User: The target is the PASTA domain of Mycolicibacterium smegmatis serine/threonine-protein kinase PknB.

Target sequence: GPEQALVPDVAGLTPTQARQKLKDAGFEKFRESPSPSTPEQKGRVLATNPQANQTAAIINEITIVVGA

Starting nanobody, numbered sequentially: EVQLLESGGGEVQPGGSLRLSCAASGFTISSYGNSWYRQAPGKQREWVSTITTEGSTVYAESVKGRFTISRDNAKNTLYLQMSSLRAEDTAVYYCAAFNYYVDEDGDVKLSDFSYWGQGTLVTVKP

Predicted structure:
């Protein structure tokens, strides 16, 4: 089957840091989506889909939800 | 008139379940990102969960595995299914619908916080 990896936890990182950590884990495709957040979370990753610590195929697009 | 109206709150024992609903009128809820927030007495409002316009779902660590966000487009309604409820989940829960744009640098930004509901109270008894 397709190569898979665990999705690393990137919550709290900047989108640039999050993309780099996900790339280091083998993931190649990313989409950023905003969500309203607190001032402390603005500009920071709230969560991803697939979620942290789930296994996903490395070719899957990872949605990175960023606080805005 | 554009409106978001939450319902489904109430008192529940620890370990119980509730489903919150957020009915949208005056606009199509699936054309927006949708989120749930909560505010406990004396605390700041906190983010709980988001469903994107594309349908991707994300959750705060404190609720992951226990809460499920979903959307029923035919009913124009956002849901939050809560299970394994704990005392710390006691709060007023709010739904919101929001829009975004892509700026000149290709970065995704919120345009405006379009609409918030009035809130529904969830009380988990000790």
């Amino acid at each position: 089957g397709p190569e898979q990896a665990l999705v690393p936890d990137v919550a709290g990182l900047t989108p640039t840091q999050a993309r780099q950590k996900l790339k280091d884990a083998g993931f190649e495709k990313f989409r950023e989506s905003p969500s309203p957040s607190t001032p402390e979370q603005k500009g920071r990753v709230l969560a991803t889909n697939p979620q942290a610590n789930q296994t996903a195929a490395i070719i899957n697009e990872i949605t990175i939800v960023v606080g805005a | 008139e554009v409106q978001l109206l939450e319902s489904g709150g109430g008192e529940v024992q620890p370990g119980g379940s509730l489903r919150l609903s957020c009915a949208a009128s005056g606009f199509t809820i699936s054309s927006y990102g949708n989120s749930w927030y909560r505010q406990a007495p004396g605390k700041q409002r906190e983010w709980v969960s988001t469903i994107t316009t594309e349908g991707s779902t994300v959750y705060a660590e404190s609720v992951k595995g226990r809460f499920t966000i979903s959307r029923d487009n035919a009913k124009n309604t956002l849901y939050l299914q809560m299970s394994s409820l704990r005392a710390e989940d006691t709060a007023v829960y709010y739904c919101a619908a929001f829009n975004y744009y892509v700026d000149e640098d290709g970065d995704v930004k919120l345009s405006d916080f379009s609409y918030w509901g009035q809130g529904t109270l969830v009380t988990v008894k000790p």

Reply: All structures and binding outcomes here are computed predictions, not measurements.

User: The first round is T57S+V58T+F98T. Binder Thr57 hydrogen-bonds through its backbone to target Asn49, Val58 meets target Ala47, Thr48 and Val65, and Phe98 covers target Pro34 through Pro36. Keep the variant or drop it?

Reply: Drop it; predicted binding suffers. No reliable pose emerges, and no single edit can be blamed.

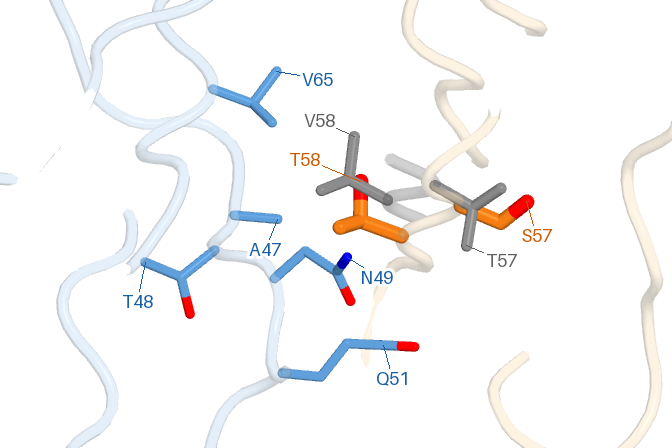
V58T and T57S near target Ala47, Asn49 and Val65, with old side chains gray, new ones orange and target residues blue. Here and below, any dashes link polar atoms that lie close in one sampled model; the description keeps to bonds found in a majority of the models.

User: In CDR3, Phe98, Tyr100 and Leu110 all touch the target's Pro34 to Pro36 stretch, and Leu110 also reaches target Ala68. Would F98E+Y100H+L110V beat the start?

Reply: Probably not; they come out even. The pose shifts: His100 meets target Pro36, Glu98 grazes it and Val110 disengages. New backbone hydrogen bonds to target Gln41 may compensate.

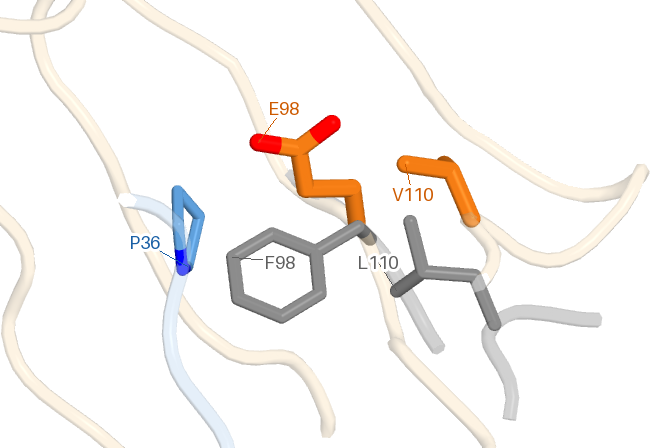
L110V and F98E near target Pro36, with the old binder overlaid on the new pose.

User: V58E puts a charge where valine meets target Ala47, Thr48 and Val65. Is it worth keeping?

Reply: No, predicted binding declines sharply. The binder cannot be placed with confidence, plausibly because burying a carboxylate against this largely nonpolar patch is costly.

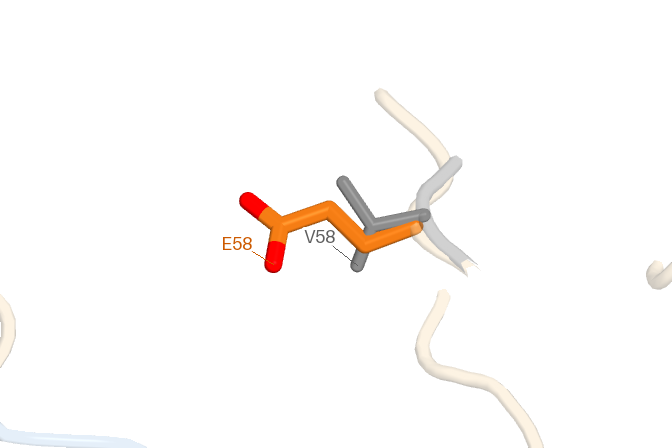
V58E, with the old binder overlaid on the new pose.

User: Tyr32 in CDR1 has no lasting target contact. Would Y32L disrupt binding?

Reply: No, modelled binding looks undisturbed. Leucine also stays clear of the target, which may explain the tolerance. The start remains the working design.

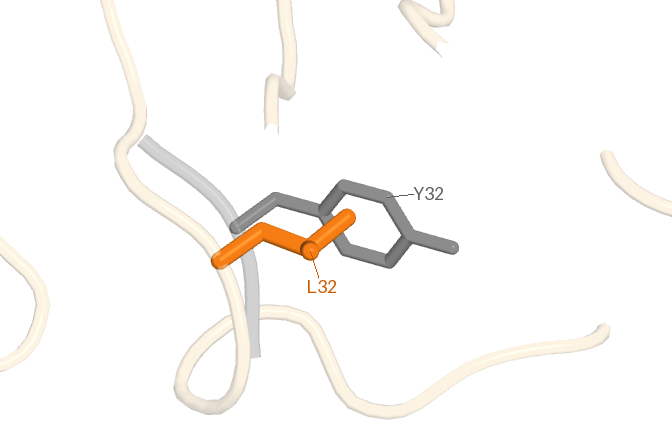
Y32L in the binder's CDR1.

User: F113L shrinks a CDR3 residue resting on target Pro36. Keep or drop?

Reply: Either way; predicted binding hardly shifts, so Phe113 stays. Leucine loses the contact, suggesting it is dispensable.

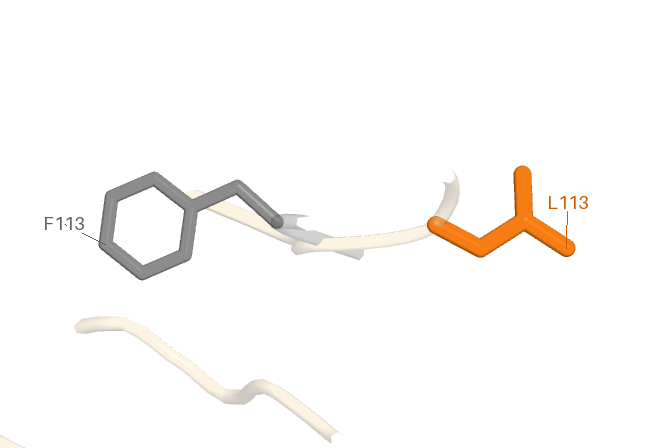
F113L, with the old binder overlaid on the new pose.

User: Binder Gly33 has no stable contact, Thr52 grazes target Ser33, and Ser56 touches target Asn49 and hydrogen-bonds to target Thr63. Would G33V+T52V+S56V beat the working design?

Reply: Most likely, yes, by a wide predicted margin, and it becomes the working design. Val33 brushes target Pro34 and Pro36, Val52 meets target Ser33 and Val65, and Val56 covers target Asn49, Thr63 and Val65. Nonpolar burial around target Val65 probably outweighs the lost hydrogen bond, though the edits are not separated here.

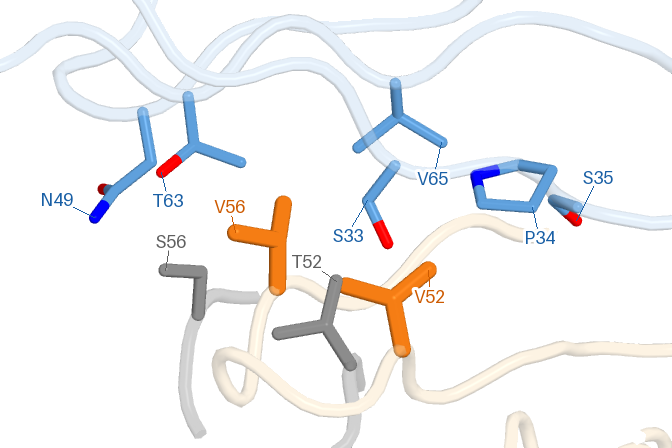
S56V and T52V near target Ser33, Asn49, Thr63 and Val65.

User: V33I+V56I+K109Y enlarges two of those valines and replaces a lysine skimming target Pro34. Is it worth adopting?

Reply: No, predicted binding declines. Ile33 presses on target Pro34, Tyr109 only skims it, and Ile56 keeps the same partners. Binder Val52, Glu54 and Phe98 lose contacts, so added bulk may unsettle the fit.

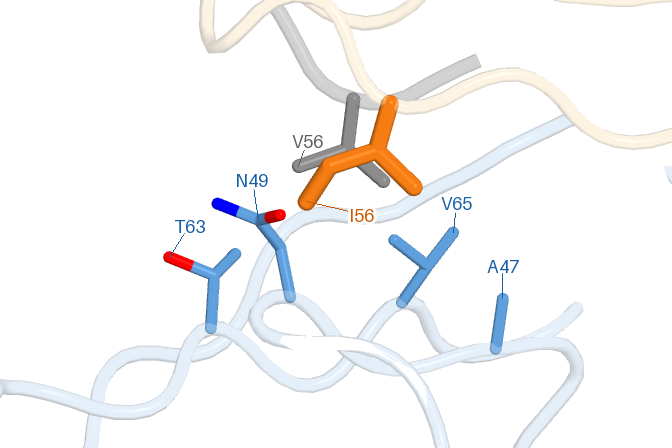
V56I near target Asn49, Thr63 and Val65.

User: Binder Val33 brushes target Pro34 and Pro36, while Leu110 covers both and target Ala68. Binder Glu54 forms a salt bridge with target Arg31 and a hydrogen bond with target Ser33. Would V33G+E54S+L110V disrupt binding?

Reply: Yes, predicted binding is severely disrupted. Gly33 and Ser54 hold no contacts, Val110 misses target Ala68, and binder Thr50 loses its hydrogen bond to target Ser35. Several losses could contribute.

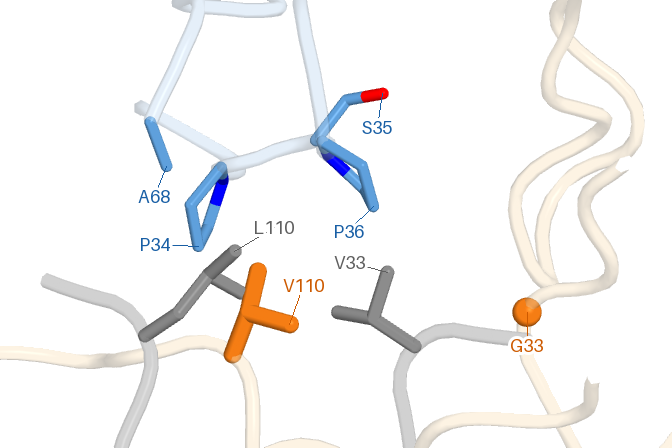
L110V and V33G near target Pro34, Pro36 and Ala68.

User: E54S alone removes the carboxylate that pairs with target Arg31. Would you keep it?

Reply: Either way; computed binding is about level, and Glu54 stays. Serine only grazes target Arg31 and Thr63. The salt bridge apparently adds little, perhaps because water competes for both charges.

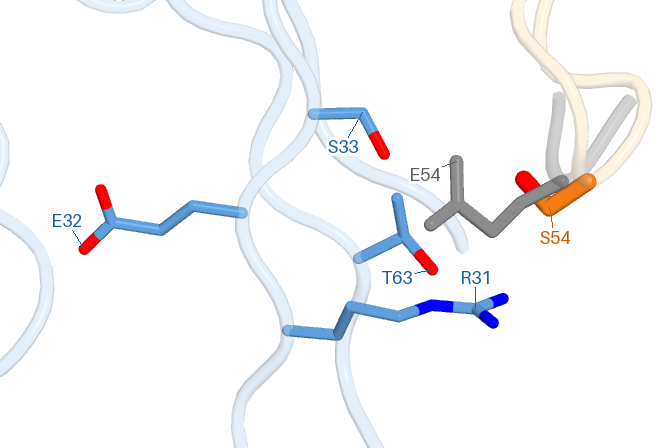
E54S near target Arg31, Ser33 and Thr63.

User: Binder Val58 now rests against target Leu46. Would V58T beat the working design?

Reply: Probably not; it is predicted to fall far short. Threonine keeps that contact and hydrogen-bonds to target Ser35, while binder Val56 loses target Thr63. Since threonine and valine are similar in shape, polarity is the likely problem, as with glutamate.

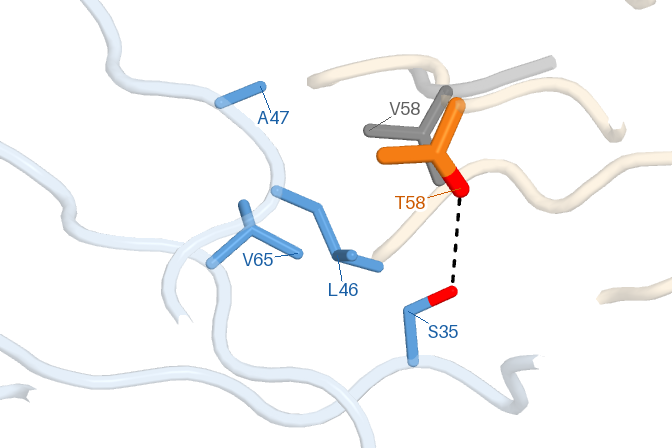
V58T near target Ser35, Leu46 and Val65.

User: V52I lengthens the CDR2 side chain lying on target Ser33 and Val65. Is that worth keeping?

Reply: No, expected binding declines. Ile52 retains only target Val65, and binder Glu54 and Val56 both lose target Thr63. The extra carbon may nudge the loop off the target's strands.

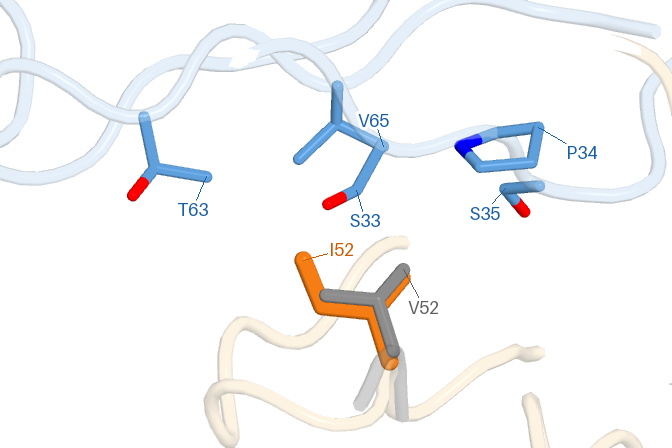
V52I near target Ser33, Thr63 and Val65.

User: Thr53 in CDR2 just reaches target Ser33. Would T53P disrupt binding?

Reply: No, it slightly enhances predicted binding and joins the working design. Proline has no lasting target contact, so contacts don't explain the gain; it may stiffen the loop in a useful shape.

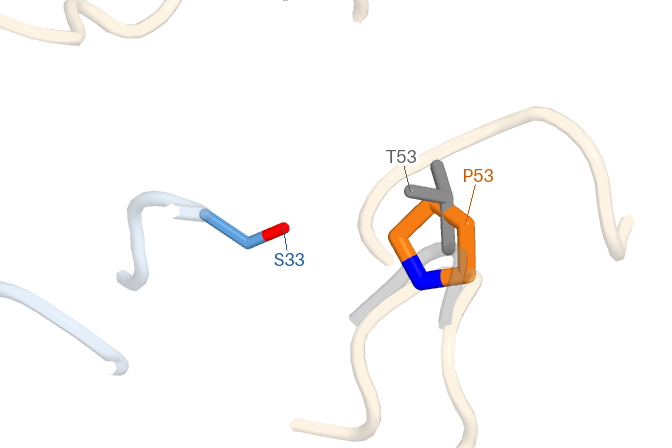
T53P near target Ser33.

User: Binder Ser35 grazes target Pro36, Glu54 pairs with target Arg31, and Leu110 covers target Pro34, Pro36 and Ala68. Keep or drop S35G+E54Q+L110I?

Reply: Drop it; predicted binding suffers badly. Gly35 loses contact, Gln54 gives up the salt bridge, and binder Phe98 leaves target Pro36. Ile110 keeps leucine's partners and adds target Ser35, so the contacts reveal no clear culprit.

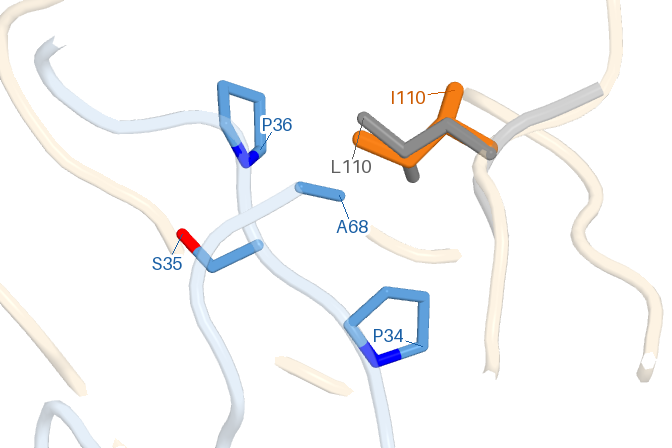
L110I near target Pro34, Ser35, Pro36 and Ala68.

User: Would V56I alone, at the CDR2 position covering target Asn49, Thr63 and Val65, beat the working design?

Reply: Probably not; it falls short in the prediction. Isoleucine touches the same residues, leaving the loss unexplained, though valine may already fill the available room.

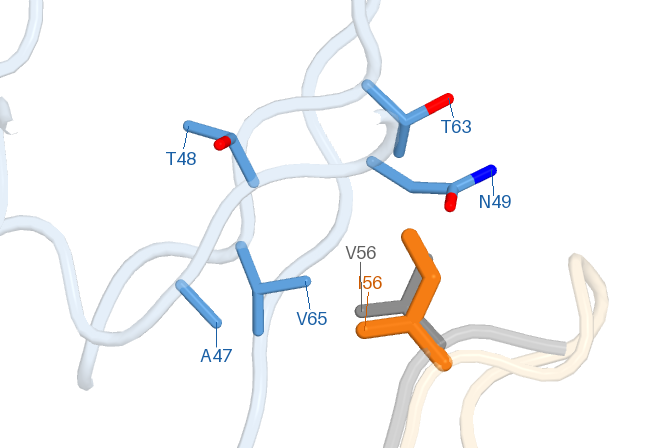
V56I beside target Thr48, Asn49, Thr63 and Val65.

User: L110V alone shortens the side chain spanning target Pro34, Pro36 and Ala68. Is it worth adopting?

Reply: No, predicted binding falls steeply. Val110 disengages, and binder Val33 and Phe98 lose their proline contacts. Leucine's reach seems to anchor this pose. The neutral result for F98E+Y100H+L110V involves a different background and a shifted pose.

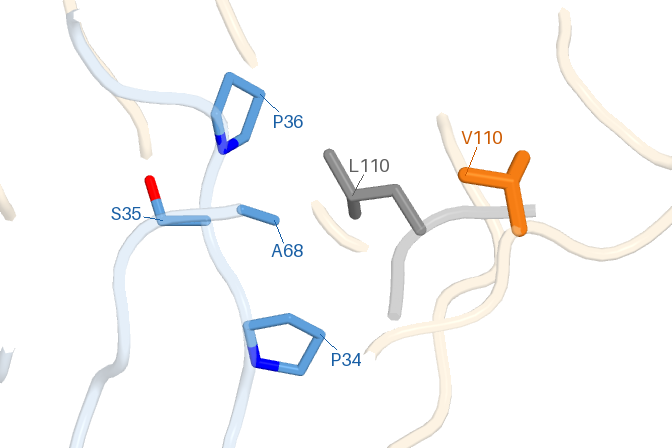
L110V near target Pro34, Pro36 and Ala68.

User: V56F+Y100V+L110M changes those same two contact positions, plus the tyrosine lying on target Pro34. Would it disrupt binding?

Reply: Yes, modelled binding is heavily disrupted. Phe56 loses target Val65, Val100 holds no contact, and Met110 misses target Ala68. Binder Val52 also loses its packing, perhaps displaced by the bulky ring, although any of the edits could contribute.

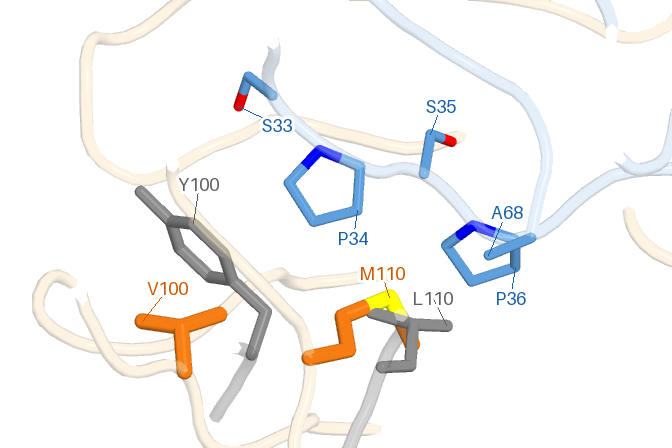
L110M and Y100V near target Pro34, Pro36 and Ala68.

User: Val108 in CDR3 touches target Glu32, Pro34 and Val66. Would you keep V108K or drop it?

Reply: Keep it; predicted binding improves, and it enters the working design. Lys108 still touches target Pro34, and its backbone hydrogen-bonds to that of target Glu32. Binder Asp107 gains a salt bridge to target Arg19 and also bonds to the target Glu32 backbone, despite approaching that residue's like charge. The benefit may come from seating the loop along the target strand.

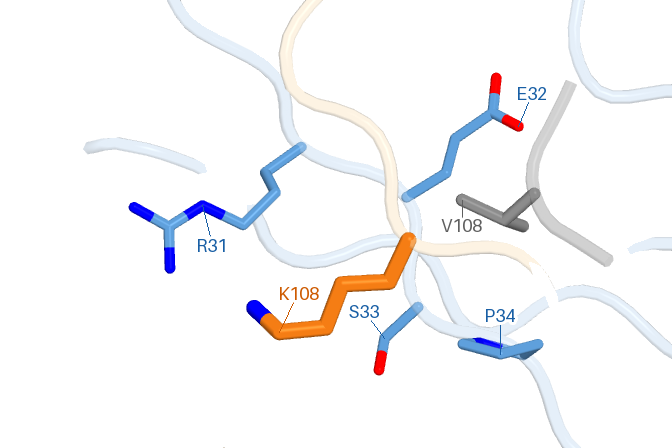
V108K near target Glu32 and Pro34, with the old binder overlaid on the new pose.

User: Which design is best overall?

Reply: The one carrying G33V+T52V+T53P+S56V+V108K, which has a confidently modelled interface and is predicted to bind far better than the start.

Its sequence: EVQLLESGGGEVQPGGSLRLSCAASGFTISSYVNSWYRQAPGKQREWVSTIVPEGVTVYAESVKGRFTISRDNAKNTLYLQMSSLRAEDTAVYYCAAFNYYVDEDGDKKLSDFSYWGQGTLVTVKP

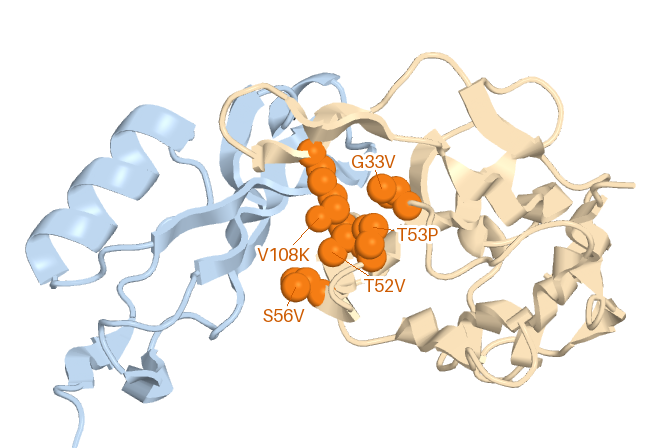
The final complex, with the target pale blue, the binder pale orange and side chains that differ from the start as orange spheres.

User: What does this target want from a binder?

Reply: The predictions favor compact nonpolar side chains around target Val65, with valine at binder positions 52, 56 and 58 and a small benefit from proline at 53. They favor leucine at binder 110, spanning target Pro34, Pro36 and Ala68. Binder Val33, Tyr37, Trp47 and Phe98 surround those prolines, while Thr50 hydrogen-bonds to target Ser35.

Lysine is favored at binder 108, where it comes with backbone pairing and neighboring salt bridges, from binder Asp107 to target Arg19 and binder Lys109 to target Glu32. Binder positions 32, 54 and 113 tolerate the single edits tried.

For predicted binding, avoid polar or charged side chains at binder 58, extra bulk at 52 or 56, and a shorter side chain at 110. A close nonpolar fit at these positions appears to matter more than an added hydrogen bond.